Mutating a nanobody against the cell division protein ZapA

The target was ZapA from Runella, possibly a single domain of it: MESKKRRPPINITIGNKSFELRTSSEFEEELIRKAAKLVTEQIEYRMTNKKGEVNLEEILSMVCLDATVARLKGDYDLRILKEDVFKNLDTIQNNFQSTT

The starting binder was a nanobody: QVQLVESGGGLVQAGGSLRLSCAASGFTDGIQVMAWFRRAPGKEREFVAAIYWSGGETYYADSVKGRFTISRDHAKNTVSLQMNSLRPEDTAVYYCAASLGFFIRVNDPDEYQYWGQGTRVTVSA

Here is the predicted structure of the unmutated complex.
């Protein structure tokens, strides 16, 4: 009898390479599948538009750089949003406290 | 797997306004930047404006800055181009474009993987 605590592994494809991965949830699986599709499209796009000699290491490095920059920007934007929400809640609270 | 559909093109007199719209459908989760490009008869494709989807940062060609405004609507998955104070030199086919890349040169058409069919804008003197 299989353990009910253990999710079966999934198979994903990135570019022309296949990977077997274990996931902790359906949400994590969905993210991994979307990310694999996006990474594959990025690799294919860069290979198609590359003039002259194709360097896969350079392409993969640029894909990783782009994804990491986007992640860092998202982290920054989230932090700013949280700060703005906190300021707005303080303003609303102060305004209500100052009215009779 | 992304489809872009433009609308809002037409004929307008100089000094007038038009609003272009571009709806994105399909697997749009990875779109990072949307842009407008244009091609006038006998000329190369030219950058007009771009907007980052998440943060909303905008970029404009010098020739349209102050007259055109790019905007996005997350709920409708659309980008719009409000074009004011139109001039005859704005006459072109306008194309919507989308990029999956975040760290890109926004004015380079090679950075964009998805393109609409274009909508014609004619500005008469």
């Amino acid at each position: 009898m299989e353990s009910k605590k253990r999710r079966p592994p999934i198979n994903i494809t990135i570019g022309n390479k296949s990977f077997e991965l274990r996931t902790s949830s359906e949400f994590e699986e969905e993210l991994i599948r979307k990310a694999a599709k996006l990474v594959t499209e990025q690799i294919e796009y860069r290979m198609t538009n590359k003039k002259g000699e194709v360097n896969l290491e350079e392409i993969l490095s640029m894909v990783c750089l782009d994804a990491t920059v986007a992640r860092l920007k998202g982290d920054y934007d989230l932090r700013i949003l949280k700060e703005d929400v906190f300021k707005n809640l303080d303003t609303i609270q102060n305004n209500f406290q100052s009215t009779t | 797997q992304v489809q872009l559909v433009e609308s809002g093109g037409g004929l307008v007199q100089a000094g007038g306004s038009l609003r272009l719209s571009c709806a994105a459908s399909g697997f749009t989760d990875g779109i990072q930047v949307m842009a407008w490009f244009r091609r006038a008869p006998g000329k190369e494709r030219e950058f007009v404006a771009a907007i980052y989807w998440s943060g909303g940062e905008t970029y404009y060609a010098d020739s349209v800055k102050g007259r055109f405004t790019i905007s996005r609507d997350h709920a409708k998955n659309t980008v719009s181009l409000q074009m004011n104070s139109l001039r005859p030199e704005d006459t072109a086919v306008y194309y919507c474009a989308a990029s999956l890349g975040f760290f890109i040169r926004v004015n380079d058409p090679d950075e964009y993987q998805y393109w609409g069919q274009g909508t014609r804008v004619t500005v008469s003197a």

The site was mostly helical, spanning target residues K34 to R46 and L65 to D77. The nanobody's CDR1 loop lay against the first stretch, CDR2 reached the end of the second, and CDR3 touched both. Residues are numbered sequentially along each chain, not by an antibody scheme.

All structures and binding changes here were computed, not measured. Each mutant of the binder was made from, and compared with, the best design so far, called the baseline.

The first mutant combined F27->Y in CDR1 with Q113->I in CDR3. F27 had rested against target K34, K37 and L38, and Q113 against target Y45. Binding was predicted to be weaker than in the baseline. The mutant could not be placed reliably on the target, so any explanation is an inference: the added hydroxyl or the branched isoleucine may have fitted poorly.

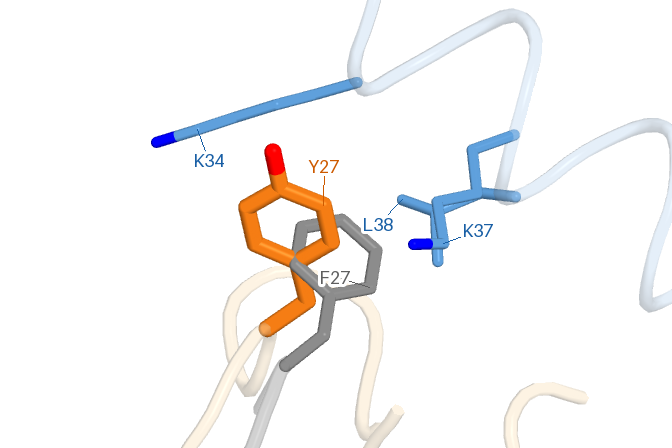
F27->Y beside target K34, K37 and L38, with the old side chain gray, the new one orange and target residues blue. These views use one predicted model apiece and draw its polar contacts as dashes; only those that persist from model to model count as bonds in the text.

G30->M came with Q113->L. G30 had only grazed target L38, while Q113 lay on target Y45. The modelled interface was much less stable, with no dependable binding position. Methionine may have needed room that glycine had not, though losing the glutamine could also have mattered.

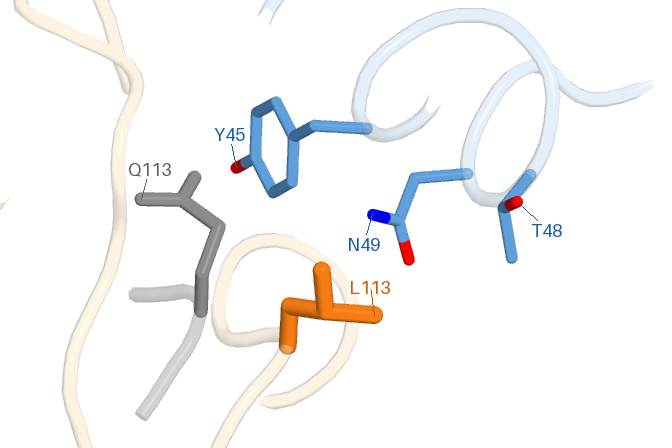
Q113->L with target Y45, T48 and N49.

F102->Y and D110->N both changed CDR3. F102 had covered target V69, A70 and K73 and made a backbone hydrogen bond to target D66, while D110 had backbone hydrogen bonds with target Y45 and N49. Affinity was estimated to be lower than the baseline's. The new contacts were uncertain, but a hydroxyl is costly to bury against nonpolar side chains such as valine and alanine.

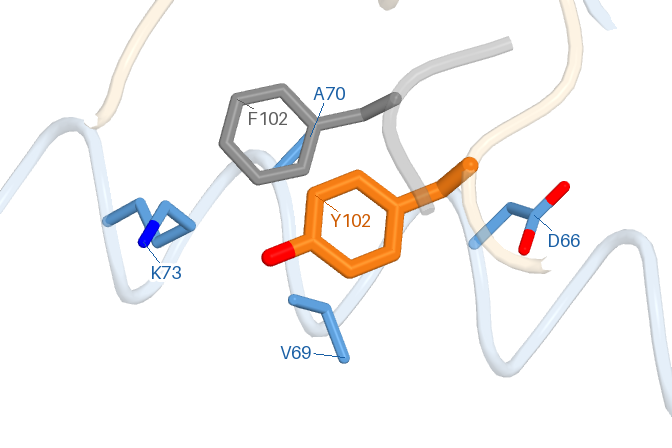
F102->Y with target D66, V69, A70 and K73.

G55->N altered a CDR2 glycine at the edge of target K73 and D77, and F102->L removed the ring from target V69, A70 and K73. With both in place, the binder was predicted to underperform the baseline. No clear arrangement emerged. Leucine is hydrophobic too, but perhaps covered this patch less well than a flat ring.

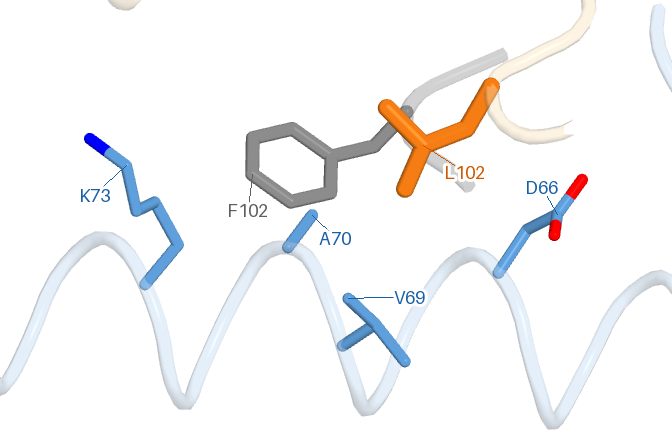
F102->L with target D66, V69, A70 and K73.

Next came D29->S and S54->G. D29 had leaned on target K34 and formed a salt bridge with it, whereas S54 scarcely reached target D77. This binder was expected to bind far less readily, and its placement was unresolved. Loss of the charge pair was a plausible cause, although glycine could also have loosened CDR2.

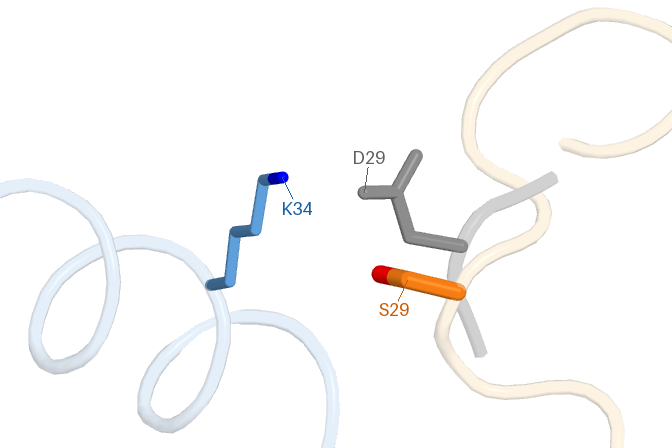
D29->S with target K34.

F102->L returned alongside F103->Y. F102 had sat on the target patch around A70 and F103 on target L65, each with a backbone hydrogen bond to target D66. With these mutations, predicted binding was poorer. No trustworthy structure showed why, but one ring had been removed and the other made more polar over a largely nonpolar surface.

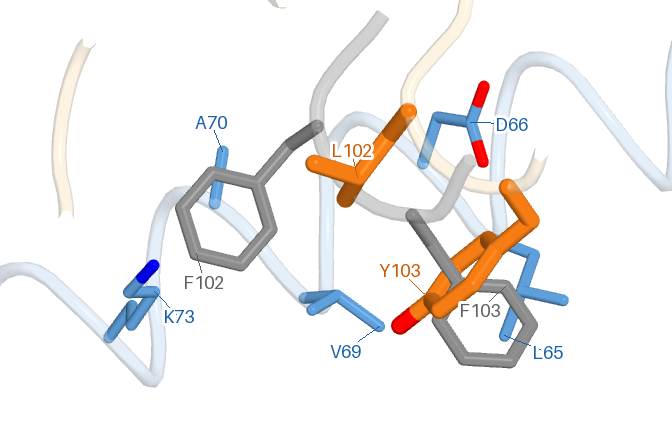
F102->L and F103->Y with target L65, D66, V69, A70 and K73.

F27->Q replaced the ring lying on target K34, K37 and L38, and G55->E replaced the glycine near target K73 and D77. This mutant's computed hold on the target was far weaker than the baseline's, with no settled geometry. Glutamine may have packed poorly on the leucine and the lysines' hydrocarbon stems, and glutamate may have been repelled by target D77.

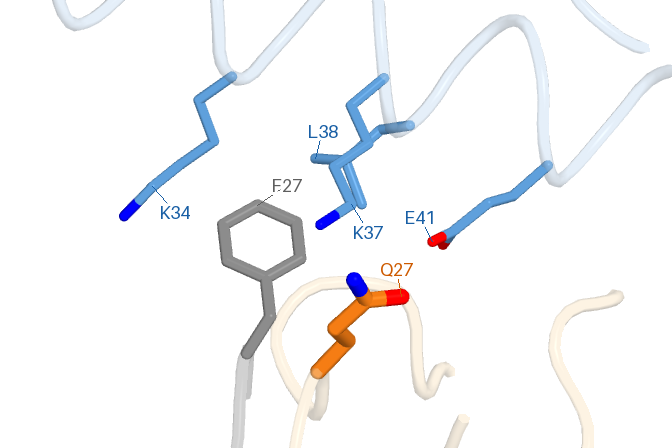
F27->Q with target K34, K37, L38 and E41.

F103->S was paired with Y114->F, still on the starting design. F103 had contacted target L65 and D66, and Y114 had brushed target E41. The interface was predicted to be more stable, and this mutant became the baseline. S103 kept the backbone hydrogen bond to target D66 but lost the packing on L65, while F114 had no steady target contact. These contacts did not explain the gain.

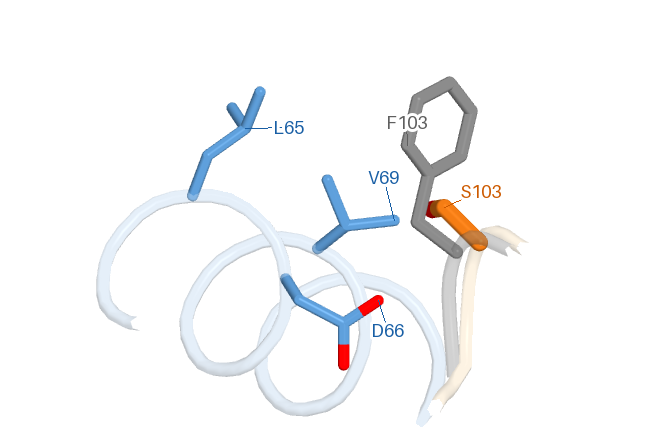
F103->S with target L65, D66 and V69.

L100->T and F102->E followed. L100 had lain against target E41 and Q42, with a backbone hydrogen bond to the latter, and F102 against target V69, A70 and K73. Estimated affinity fell far below the baseline's. The complex was too uncertain to read, but glutamate would have brought a charge onto a nonpolar patch beside the acidic target D66.

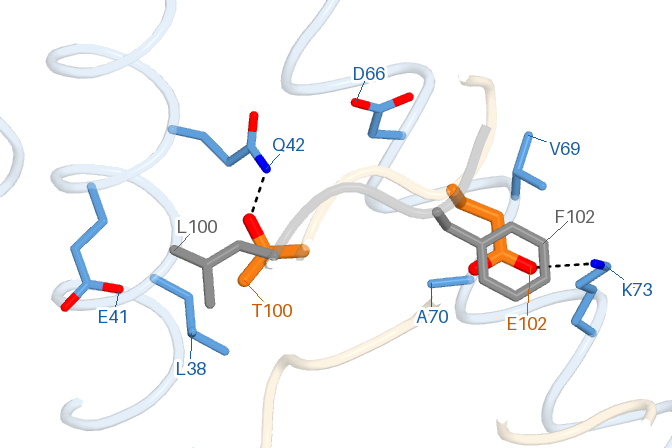
L100->T and F102->E with target L38, E41, Q42, D66, V69, A70 and K73.

D29->I and G30->Y changed neighbors in CDR1, one salt-bridged to target K34 and the other just reaching target L38. The binder was predicted to fall far short of the baseline and had no well-defined position. Isoleucine cannot pair with a lysine's charge, and tyrosine may have crowded the loop.

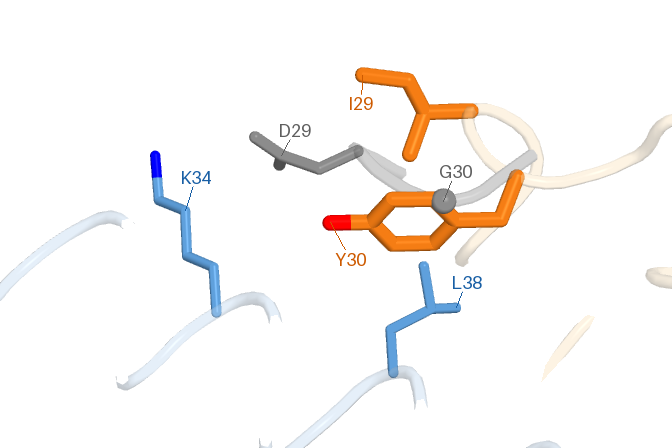
D29->I and G30->Y with target K34 and L38.

L100->P and F102->V replaced the leucine on target E41 and Q42 and the ring on target V69, A70 and K73. In the prediction, the binder engaged the target much less readily, leaving its contacts unclear. Proline restricts the backbone and valine has a short reach, so either could have disturbed the fit of CDR3.

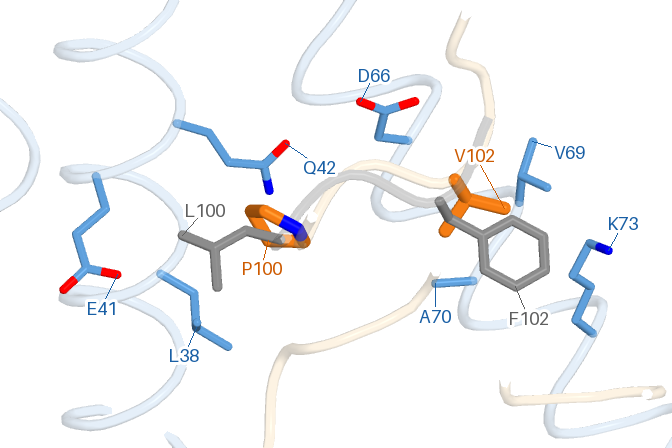
L100->P and F102->V with target L38, E41, Q42, D66, V69, A70 and K73.

E57->D was made alone in CDR2. E57 had formed a salt bridge with target K73 while lying near the like-charged target D77. Binding was expected to be comparable, and the baseline kept E57. D57 preserved the bridge and was no longer close to target D77. Elsewhere, binder L100 gained packing on target Y45, and binder D110 lost its hydrogen bond to that residue. Either length of acid seemed to serve.

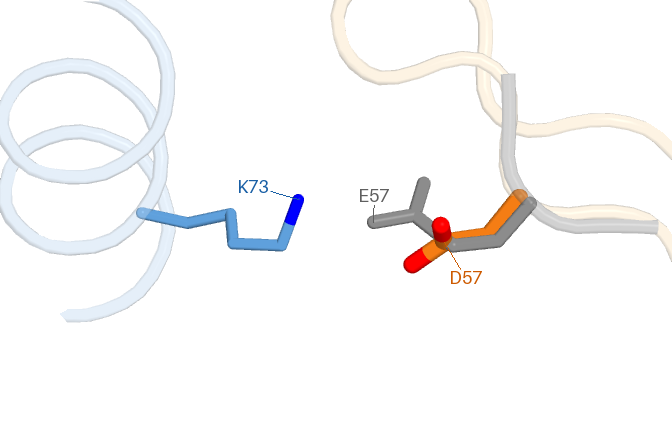
E57->D with target K73.

F102->W enlarged the ring on target V69, A70 and K73, and D110->E lengthened a residue with a backbone hydrogen bond to target Y45. The predicted association was much weaker than the baseline's, without a reliable orientation. Tryptophan may have been too large for the patch, though its effect could not be separated from the glutamate's.

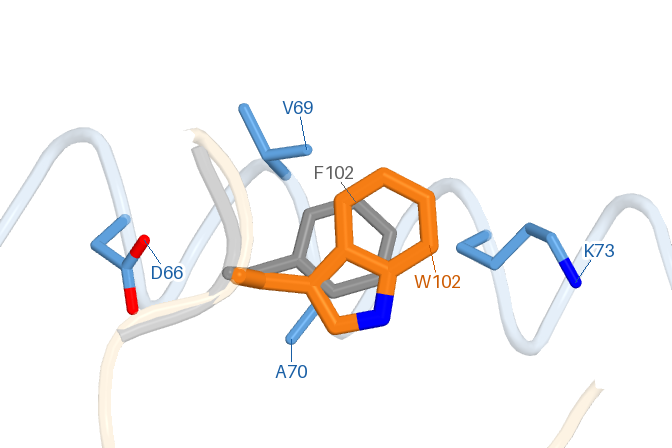
F102->W with target D66, V69, A70 and K73.

L100->N was combined with F102->E, changing the residues that met target E41 and Q42 and the target patch around A70. The computed interface was far less stable, and no convincing fit was found. Exchanging two hydrophobic side chains for polar ones probably removed much of the loop's packing.

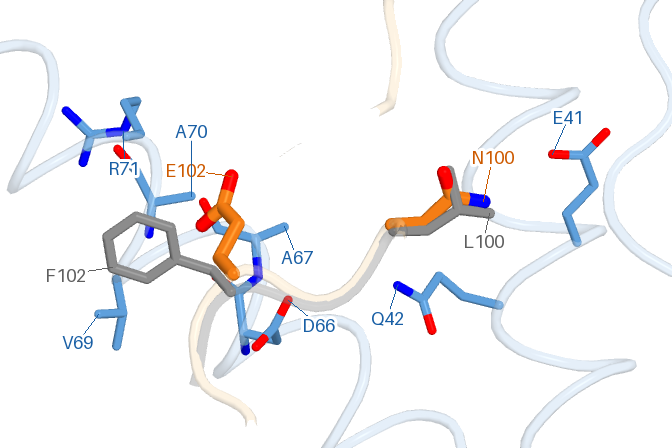
L100->N and F102->E, laid onto the earlier design's pose, with target E41, Q42, D66, A67, V69, A70 and R71.

S54->R came with G101->F. In this baseline S54 had no lasting target contact, and G101 only skimmed target Q42 and D66. Affinity was estimated to be higher, and both mutations were carried forward. F101 now lay against target Q42 and Y45, while R54 made no steady contact. The ring probably filled space that glycine had left empty, although neither mutation was tested alone.

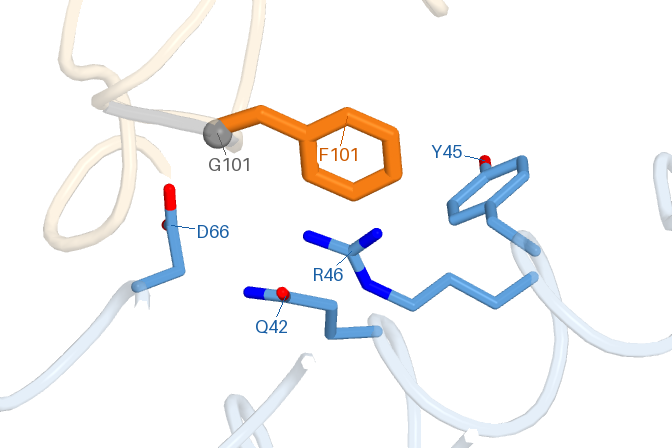
G101->F with target Q42, Y45, R46 and D66.

F101->D and F114->V replaced that ring on target Q42 and Y45 and another with no regular target partner. The binder was predicted to underperform the baseline by a wide margin, and could not be positioned with confidence. A short, charged aspartate likely lost the packing on the target tyrosine, while valine may have altered the loop's own support.

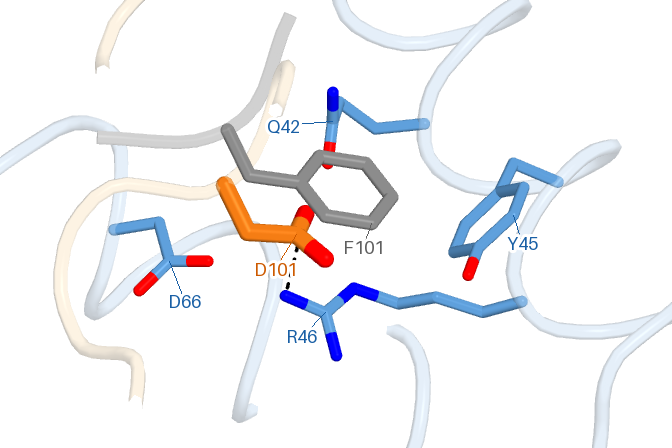
F101->D with target Q42, Y45, R46 and D66.

S103->L was a single mutation of a serine that had offered only a backbone hydrogen bond to target D66. The binder was now expected to bind more readily, and it became the baseline. L103 kept that bond and nestled against target L65, D66 and V69. Here the gain belonged to one mutation. Since the earlier phenylalanine had been dispensable, leucine's shape probably mattered as well as its hydrophobicity.

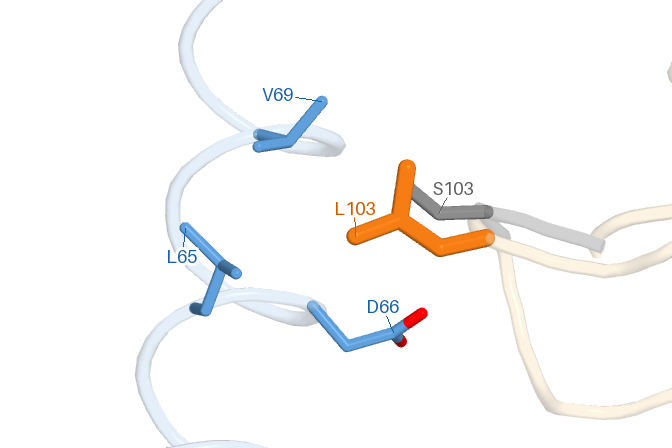
S103->L with target L65, D66 and V69.

L100->P and F102->V were tried again on this baseline, where L100 only brushed target L38 and E41 and F102 still covered target V69, A70 and K73. Predicted binding was far poorer. P100 met target L38, and V102 kept the backbone bond to target D66 but packed only on A70. Binder R54 gained a salt bridge to target D77, yet binder F27 lost its packing on target K37, D29 its packing on target K34, and E57 its bridge to target K73. The changes in CDR3 seemed to have shifted the other loops too.

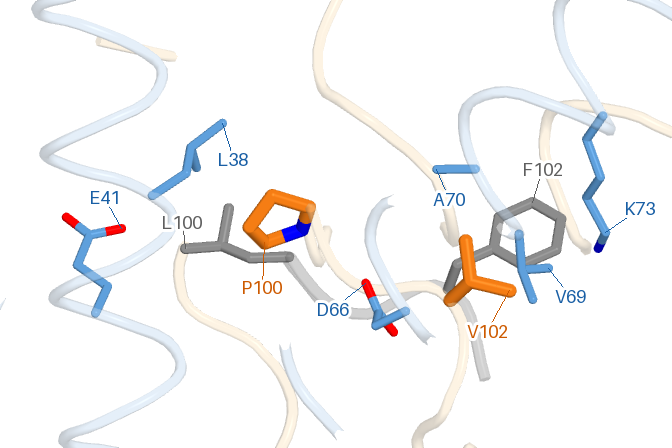
L100->P and F102->V with target L38, E41, D66, V69, A70 and K73.

L100->Y was paired with F101->L. L100 had made glancing contact with target L38 and E41, and F101 had rested on target Q42 and Y45. Binding was predicted to be stronger than in the baseline, and both mutations were kept. Y100 settled against target L38, while L101 retained the contacts with target Q42 and Y45. Tyrosine's longer reach may have helped, though the leucine could share the credit.

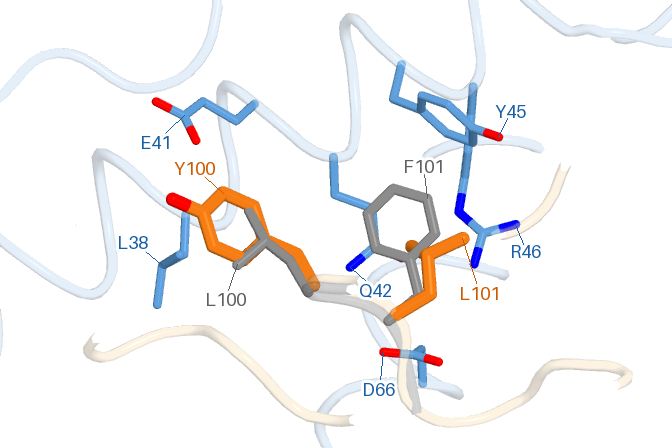
L100->Y and F101->L with target L38, E41, Q42, Y45, R46 and D66.

That mutant was the best overall, differing from the start by S54->R, L100->Y, G101->L, F103->L and Y114->F. Its predicted binding was far better than the starting design's, with moderate confidence in the modelled interface.

Its sequence was: QVQLVESGGGLVQAGGSLRLSCAASGFTDGIQVMAWFRRAPGKEREFVAAIYWRGGETYYADSVKGRFTISRDHAKNTVSLQMNSLRPEDTAVYYCAASYLFLIRVNDPDEYQFWGQGTRVTVSA

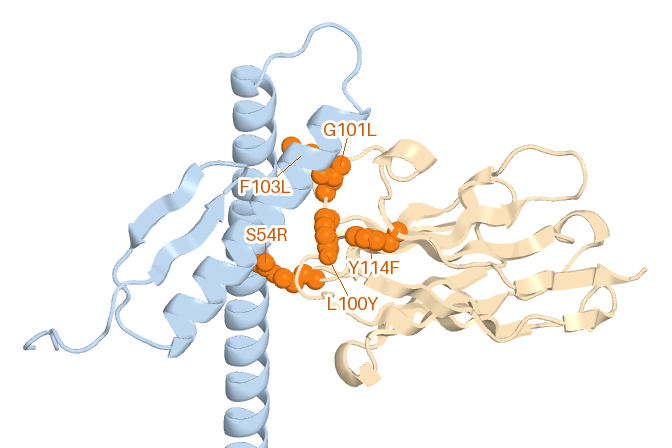
The whole final complex, with the target pale blue, the binder pale orange and side chains that differ from the start as orange spheres.

Against this target, the predictions favored a hydrophobic run in CDR3: tyrosine at 100 on target L38, leucine or phenylalanine at 101 on target Q42 and Y45, phenylalanine at 102 on target V69, A70 and K73, and leucine at 103 on target L65 and V69. Backbone hydrogen bonds tied this run to target D66. Around it, they favored binder F27 on target K34, K37 and L38, an aspartate at 29 for target K34, either acid at 57 for target K73, and binder D110 and Q113 beside target Y45.

The predictions disfavored acids at binder positions 101 and 102, proline or small polar residues at 100, bulky residues at 30, and every replacement tried for F27, D29 or F102, even by another aromatic. Those mutations all came in pairs, so each warning is an inference, best supported at F102.